# A nanobody against an FMN-binding protein from Actinomycetota

The target was a pyridoxamine 5'-phosphate oxidase-related FMN-binding protein, possibly a single domain of it: MTIDADLKTMAQAKNFAALTTLMPDGQPQTQLMWVHADDDHVIINTETGRQKFANITVDPRVTVTVFDATNPYRYVEARGRVAETVTGDEARAGIDELAQKFTGADYANPIGTERVILRIAVDKVHKNGV

The starting binder was a nanobody: QVQLVESGGGLVQAGDSLRLSCAASGRTSSIHAMAWFRQAPGKEREFVAAIMWSANIRYYADSVRGRFTISKDNAKNTVNLRMNSLKSEDTAIYYCAAAVTRRPIKDVGPSLYDYWGQGTQVTVSS

Predicted starting complex, target first:
């Protein structure tokens, strides 16, 4: 299902996202992340060793809020769920793609566990100033 | 009250592919995750791969990552393991397992799984 056009535009631009996942006891946990999107999904790249990955393997519901880098009052909140995870060469190439978008170079940080793409299906969108 | 039946095992040569299937029956709506484990002669049962029942969220043991793919069909109540580039060290009895307790699928201990199939033999000759 095609995601909201404003969400896609915001996520494809050089904007950060706040990703919220649910810990096993229900506590929301939020980190600022690089983000991307295609026609159908919001895209997050992380590692299988991180708490946010463990969280979505218990309860796949997430919120991703993408905010404009120059005006934080312009944002799109996407409530949805991780529909699919992808590992391997695609995930490794995906973190280089995000690094190129945000820093202009391939990803340089150490990778401690396997990279994983989270493909997030969007159920609801809330917009402010967009 | 979940029953699991594996199929698809057999004898293959190194480098070959094989597909295992696991049919679930009973109270399948209670399943949180399905997994494959394997046990080689004289060794402990070890984790291979897991998938959530509600989404295509997967986790793999390091030894099989990139070679094996876990998938599911909720309409048929099945989980499958496609095994590519098989090696002699993949020889084992493969067990299907189901967890009804909501725990992270990256937690790979066999004690975290509530229901087990009888196993299917995979033998990889060199």

The site comprised a target helix carrying F53, A54, I56, T57 and V58, a strand running from V82 to T85, and nearby loop residues including T48, G49 and E114. The nanobody's CDR2 spanned strand and helix, while CDR1 and CDR3 reached the helix. Numbering is sequential along each chain, not by an antibody scheme.

However plausible they seem, all the structures and binding effects here are predictions, not measurements. Each mutant was built on and compared with the incumbent, the best design up to that point.

## Around the target helix

The first mutant combined A55Y and K106Q. Binder A55 had only grazed target V82 and A83, while K106 had lain against target A54 and hydrogen-bonded to the T48 backbone. The calculation disfavored the pair and could not place the nanobody reliably. Tyrosine may have crowded the strand, or glutamine may have been a poor substitute for lysine.

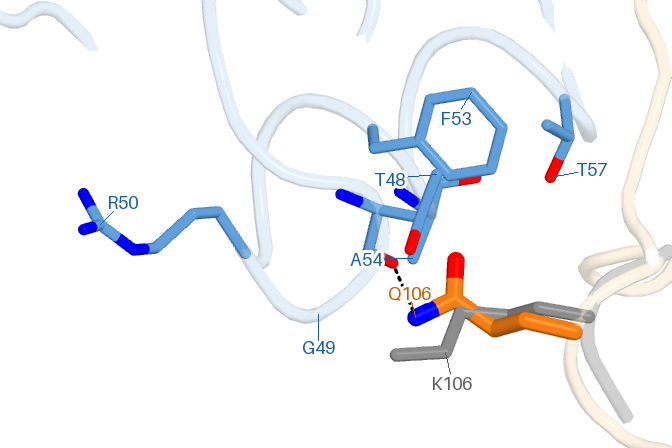
The K106Q swap near target T48, F53 and A54, with the old side chain gray, the new one orange and target residues blue. In every panel, a dashed line is a polar contact in that particular model; only those that persist from model to model count as bonds in the text.

M52K replaced a CDR2 methionine that had rested on target T57. This swap was strongly disfavored, and no dependable binding geometry emerged. Lysine is about as long as methionine, so the likely problem was a charge in a spot suited to a nonpolar side chain.

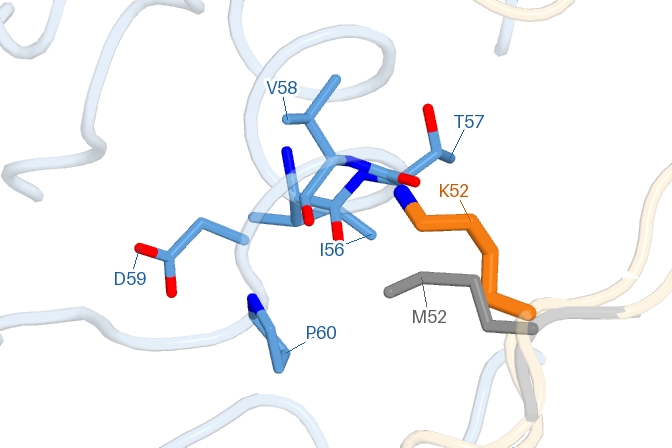
M52K superposed on the incumbent's pose, beside target I56, T57 and V58.

K106I, on its own, removed the lysine that touched target T48 and A54. The calculation favored it, and it became the incumbent. Isoleucine gave up the hydrogen bond but contacted both F53 and A54 on the target, while binder Y59 lost touch with F53. Covering this hydrophobic patch probably repaid the lost bond.

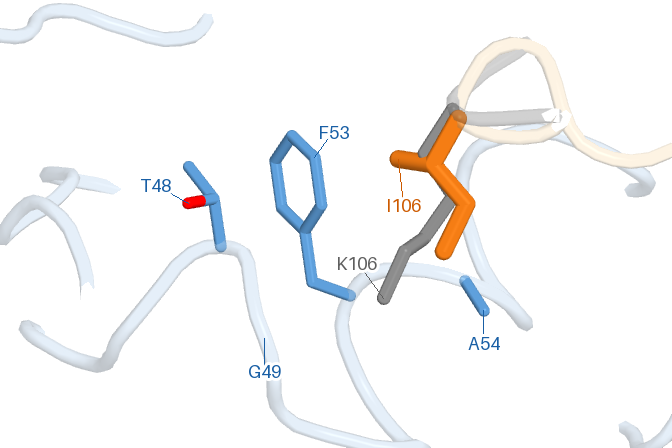
K106I with target T48, G49, F53 and A54.

## CDR2 and the target strand

I57V and R58S shortened two neighbors. Binder I57 had nestled among target I56, T57, V82 and T85, and R58 had made a salt bridge to target E84 and hydrogen bonds with T85. The mutant was heavily disfavored, its placement uncertain. Valine offers less hydrophobic surface and serine cannot form a salt bridge, so either loss could have mattered.

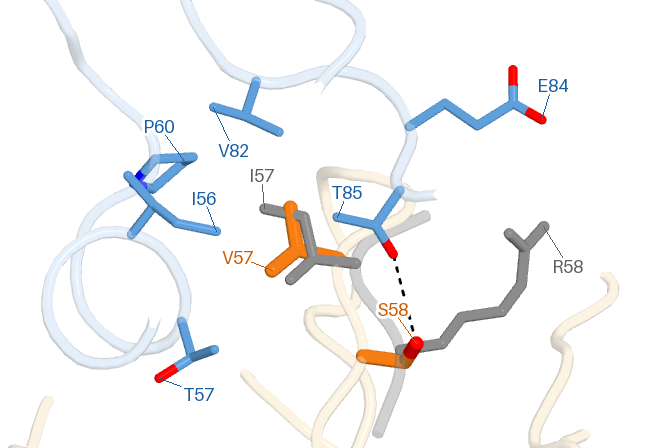
I57V and R58S among target I56, T57, V82, E84 and T85.

Next came N56S with R103Y. Binder N56 had paired backbone to backbone with target A83 and T85 and leaned on E84, whereas R103 had merely brushed target T57 and V58. The calculation disfavored this by a wide margin and settled on no trustworthy complex. Asparagine may have supported the loop shape needed for that pairing, though the tyrosine could also have been responsible.

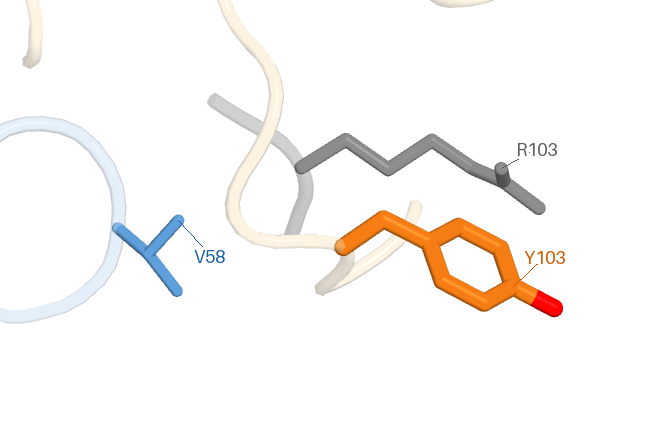
R103Y overlaid on the incumbent's pose, near target V58.

A55P and Y59F changed the binder alanine at the edge of target V82 and A83 and the tyrosine lying against target T48. Together they were strongly disfavored, with no reliable model of the complex. Proline restricts the backbone and might have distorted the turn just before N56; the effect of losing the tyrosine hydroxyl could not be separated from this.

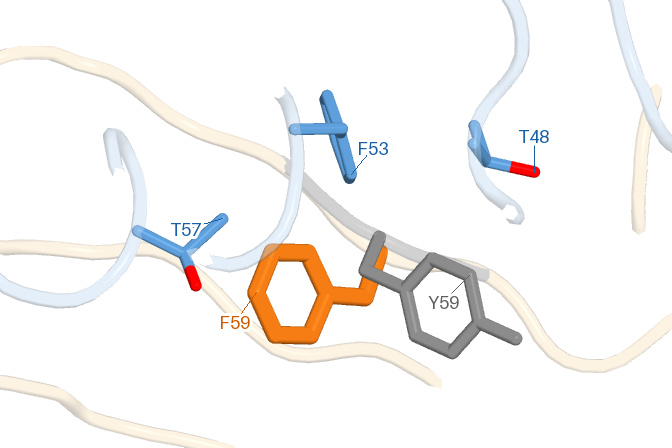
Y59F laid over the incumbent's pose, with target T48, F53 and T57.

N56V revisited the strand-pairing asparagine, alongside R102Y, which replaced an arginine that touched target V58 and hydrogen-bonded to its backbone. The result was far less favored than the incumbent, and its orientation was unresolved. Valine tolerates fewer turn conformations than asparagine, and tyrosine might not have reproduced the arginine's bond.

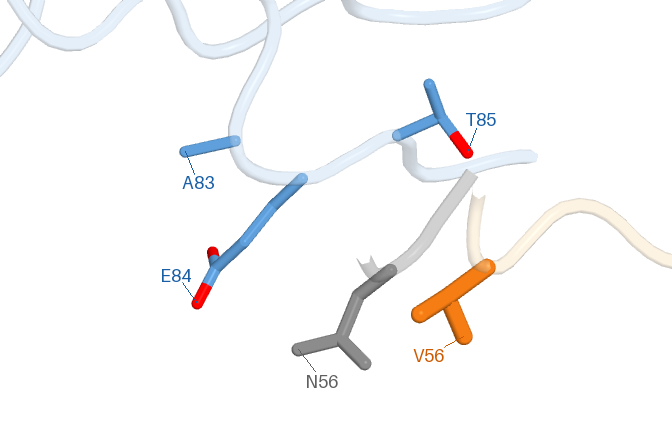
N56V beside target A83, E84 and T85.

## The helix face and the loops behind it

M52S put a small polar residue in place of the methionine on target T57. The calculation strongly disfavored it and left the docking in doubt. With the lysine result, this suggested that binder position 52 needed both reach and nonpolar character.

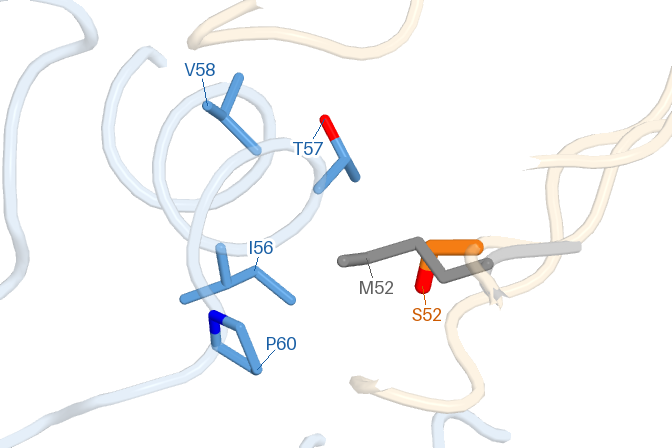
M52S superposed on the incumbent's pose, near target I56, T57 and V58.

R103W and I106T altered the binder arginine that skimmed target T57 and V58 and the isoleucine covering target F53 and A54. This combination was sharply disfavored, yielding no credible arrangement of the two proteins. Threonine may have been too short to cover the patch, or tryptophan too bulky at the rim.

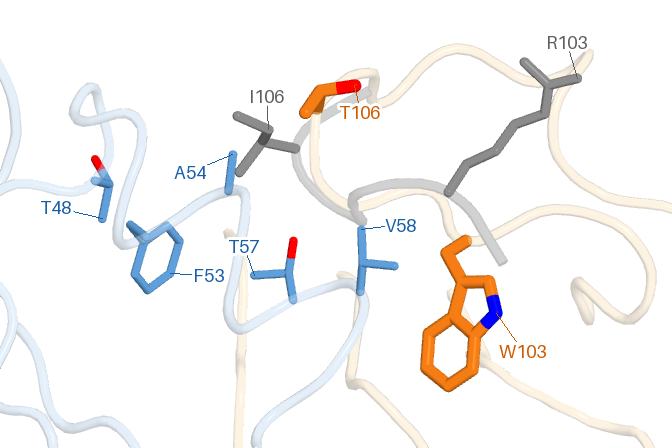
I106T and R103W overlaid on the incumbent's pose, with target F53, A54, T57 and V58.

M34V in CDR1 and T101E in CDR3 changed two residues that had no persistent contact with the target. The pair was favored by the calculation and joined I106 in the incumbent. Neither new residue made steady contact either, so the interface did not explain the gain. An indirect effect on loop shape was possible.

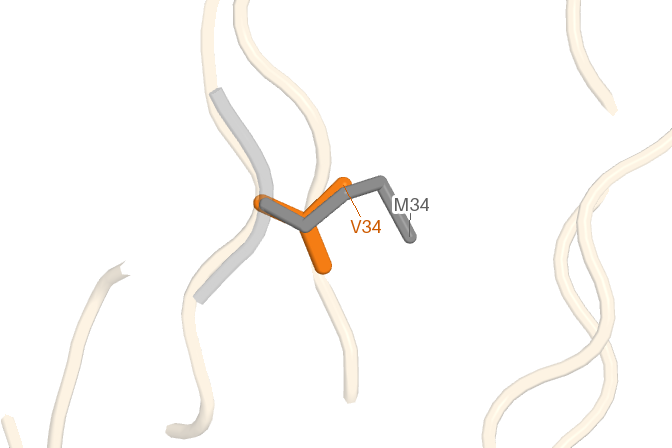
M34V, with no target residue close enough to be drawn.

## Between helix and strand

I57H and Y59F replaced the binder isoleucine bridging the target's helix and strand and the tyrosine beside target T48. The calculation came down heavily against them and found no convincing placement. A polar ring plausibly fitted poorly among target I56, T57, V82 and T85, but Y59F had also appeared in an earlier disfavored mutant and remained a suspect.

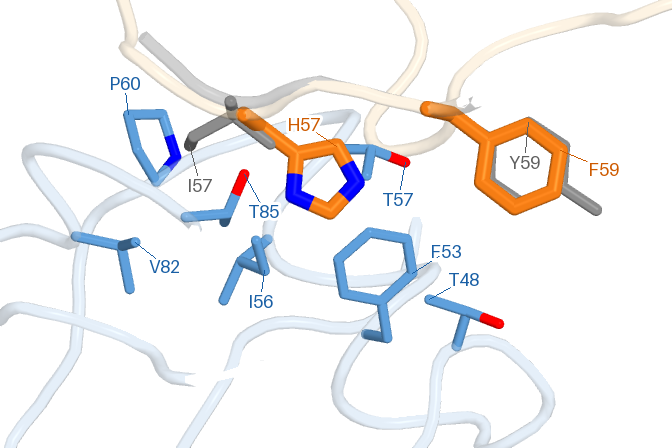
I57H and Y59F laid over the incumbent's pose, near target T48, F53, I56, T57 and V82.

R58D was paired with P104V. Binder R58 had supplied the salt bridge to target E84, and P104 had sat against target V58. The mutant was strongly disfavored, without a well-defined complex. Aspartate would be expected to repel E84, and removing proline could have loosened CDR3.

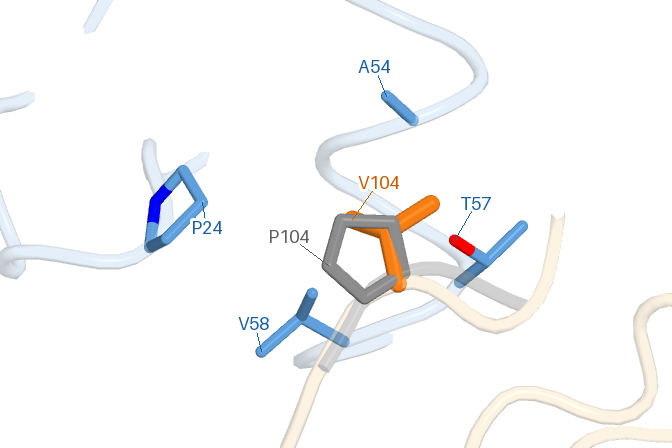
P104V superposed on the incumbent's pose, with target A54, T57 and V58.

R58H and P104I exchanged the same salt-bridging arginine and helix-touching proline for different residues. These too were disfavored by a large margin, and the binding mode was uncertain. Histidine, shorter than arginine and mostly neutral, would be a weak partner for target E84. That fitted all three replacements of R58, although none was tested alone.

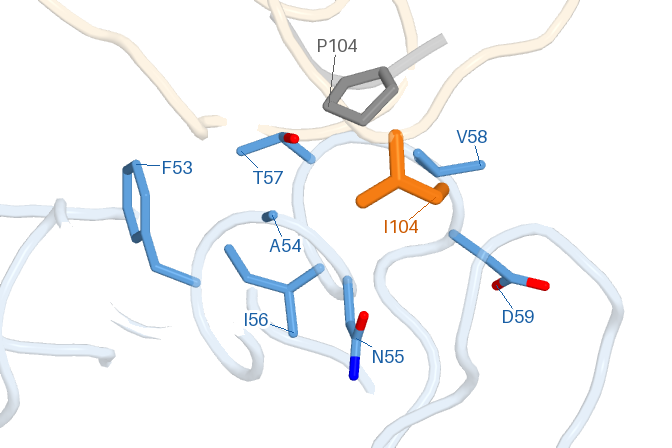
P104I overlaid on the incumbent's pose, along target F53 to D59.

## CDR3 and CDR1 on the helix

I105L and I106R changed adjacent isoleucines. Binder I105 had touched target T57 and hydrogen-bonded to it through its own backbone, while I106 had covered target F53 and A54. The calculation favored this mutant, making it the incumbent. Leucine kept both T57 interactions. Arginine retained the A54 contact and bonded to the target's G49 backbone, and binder Y59 regained F53. Arginine's long stem and polar tip may have suited this boundary between helix and loop, though leucine could have contributed too.

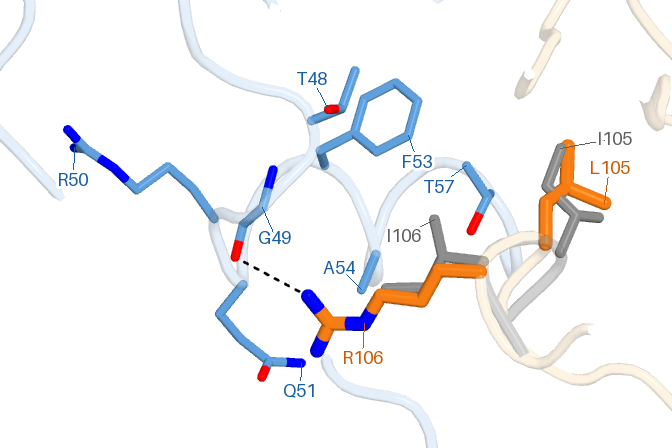
I105L and I106R near target G49, F53, A54 and T57.

H32F and P104Y followed. Binder H32 had hydrogen-bonded to the target's T57 backbone and touched V58, and P104 now lay against target A54 and V58. The pair was strongly disfavored. Phenylalanine kept the V58 contact but lost the bond. Tyrosine kept the proline's contacts, reached target P24 and hydrogen-bonded to Q51, while binder R106 added bonds to the target's T48 and R50 backbones. Extra contacts thus did not ensure a better prediction; losing the histidine's bond or the proline's rigidity may have outweighed them.

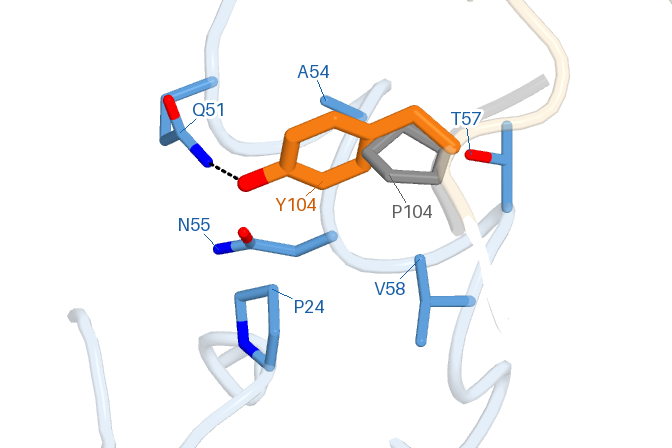
P104Y with target P24, Q51, A54 and V58.

## What this target wants

The best design carried M34V, T101E, I105L and K106R. It was strongly favored over the start, with a confidently modelled interface: QVQLVESGGGLVQAGDSLRLSCAASGRTSSIHAVAWFRQAPGKEREFVAAIMWSANIRYYADSVRGRFTISKDNAKNTVNLRMNSLKSEDTAIYYCAAAVERRPLRDVGPSLYDYWGQGTQVTVSS

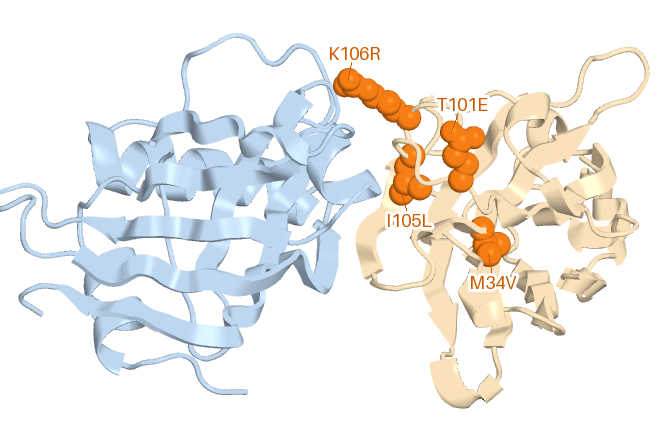
The final complex, with the target pale blue, the binder pale orange and side chains that differ from the start as orange spheres.

The predictions favored a binder that gripped both strand and helix. At the strand, the best design kept N56 for backbone pairing, a positive R58 opposite target E84, and hydrophobic I57 reaching across to the helix. Binder Y59 lay against target T48 and F53, and framework R65, never varied, formed a salt bridge with target E114.

At the helix, the favored arrangement placed nonpolar M52 and L105 on target T57 and P104 on target A54 and V58, with H32 and R102 hydrogen-bonding to the target backbone. Binder position 106 had room for change: isoleucine was preferred to lysine, and arginine, accompanied by L105, did better still.

The clearest things to avoid were lysine and serine at binder position 52. Mutants that altered CDR2 positions 55 to 59, replaced P104, or put aromatic rings at 102 or 103 were all disfavored too, but those swaps came in pairs, so their individual costs remained unknown.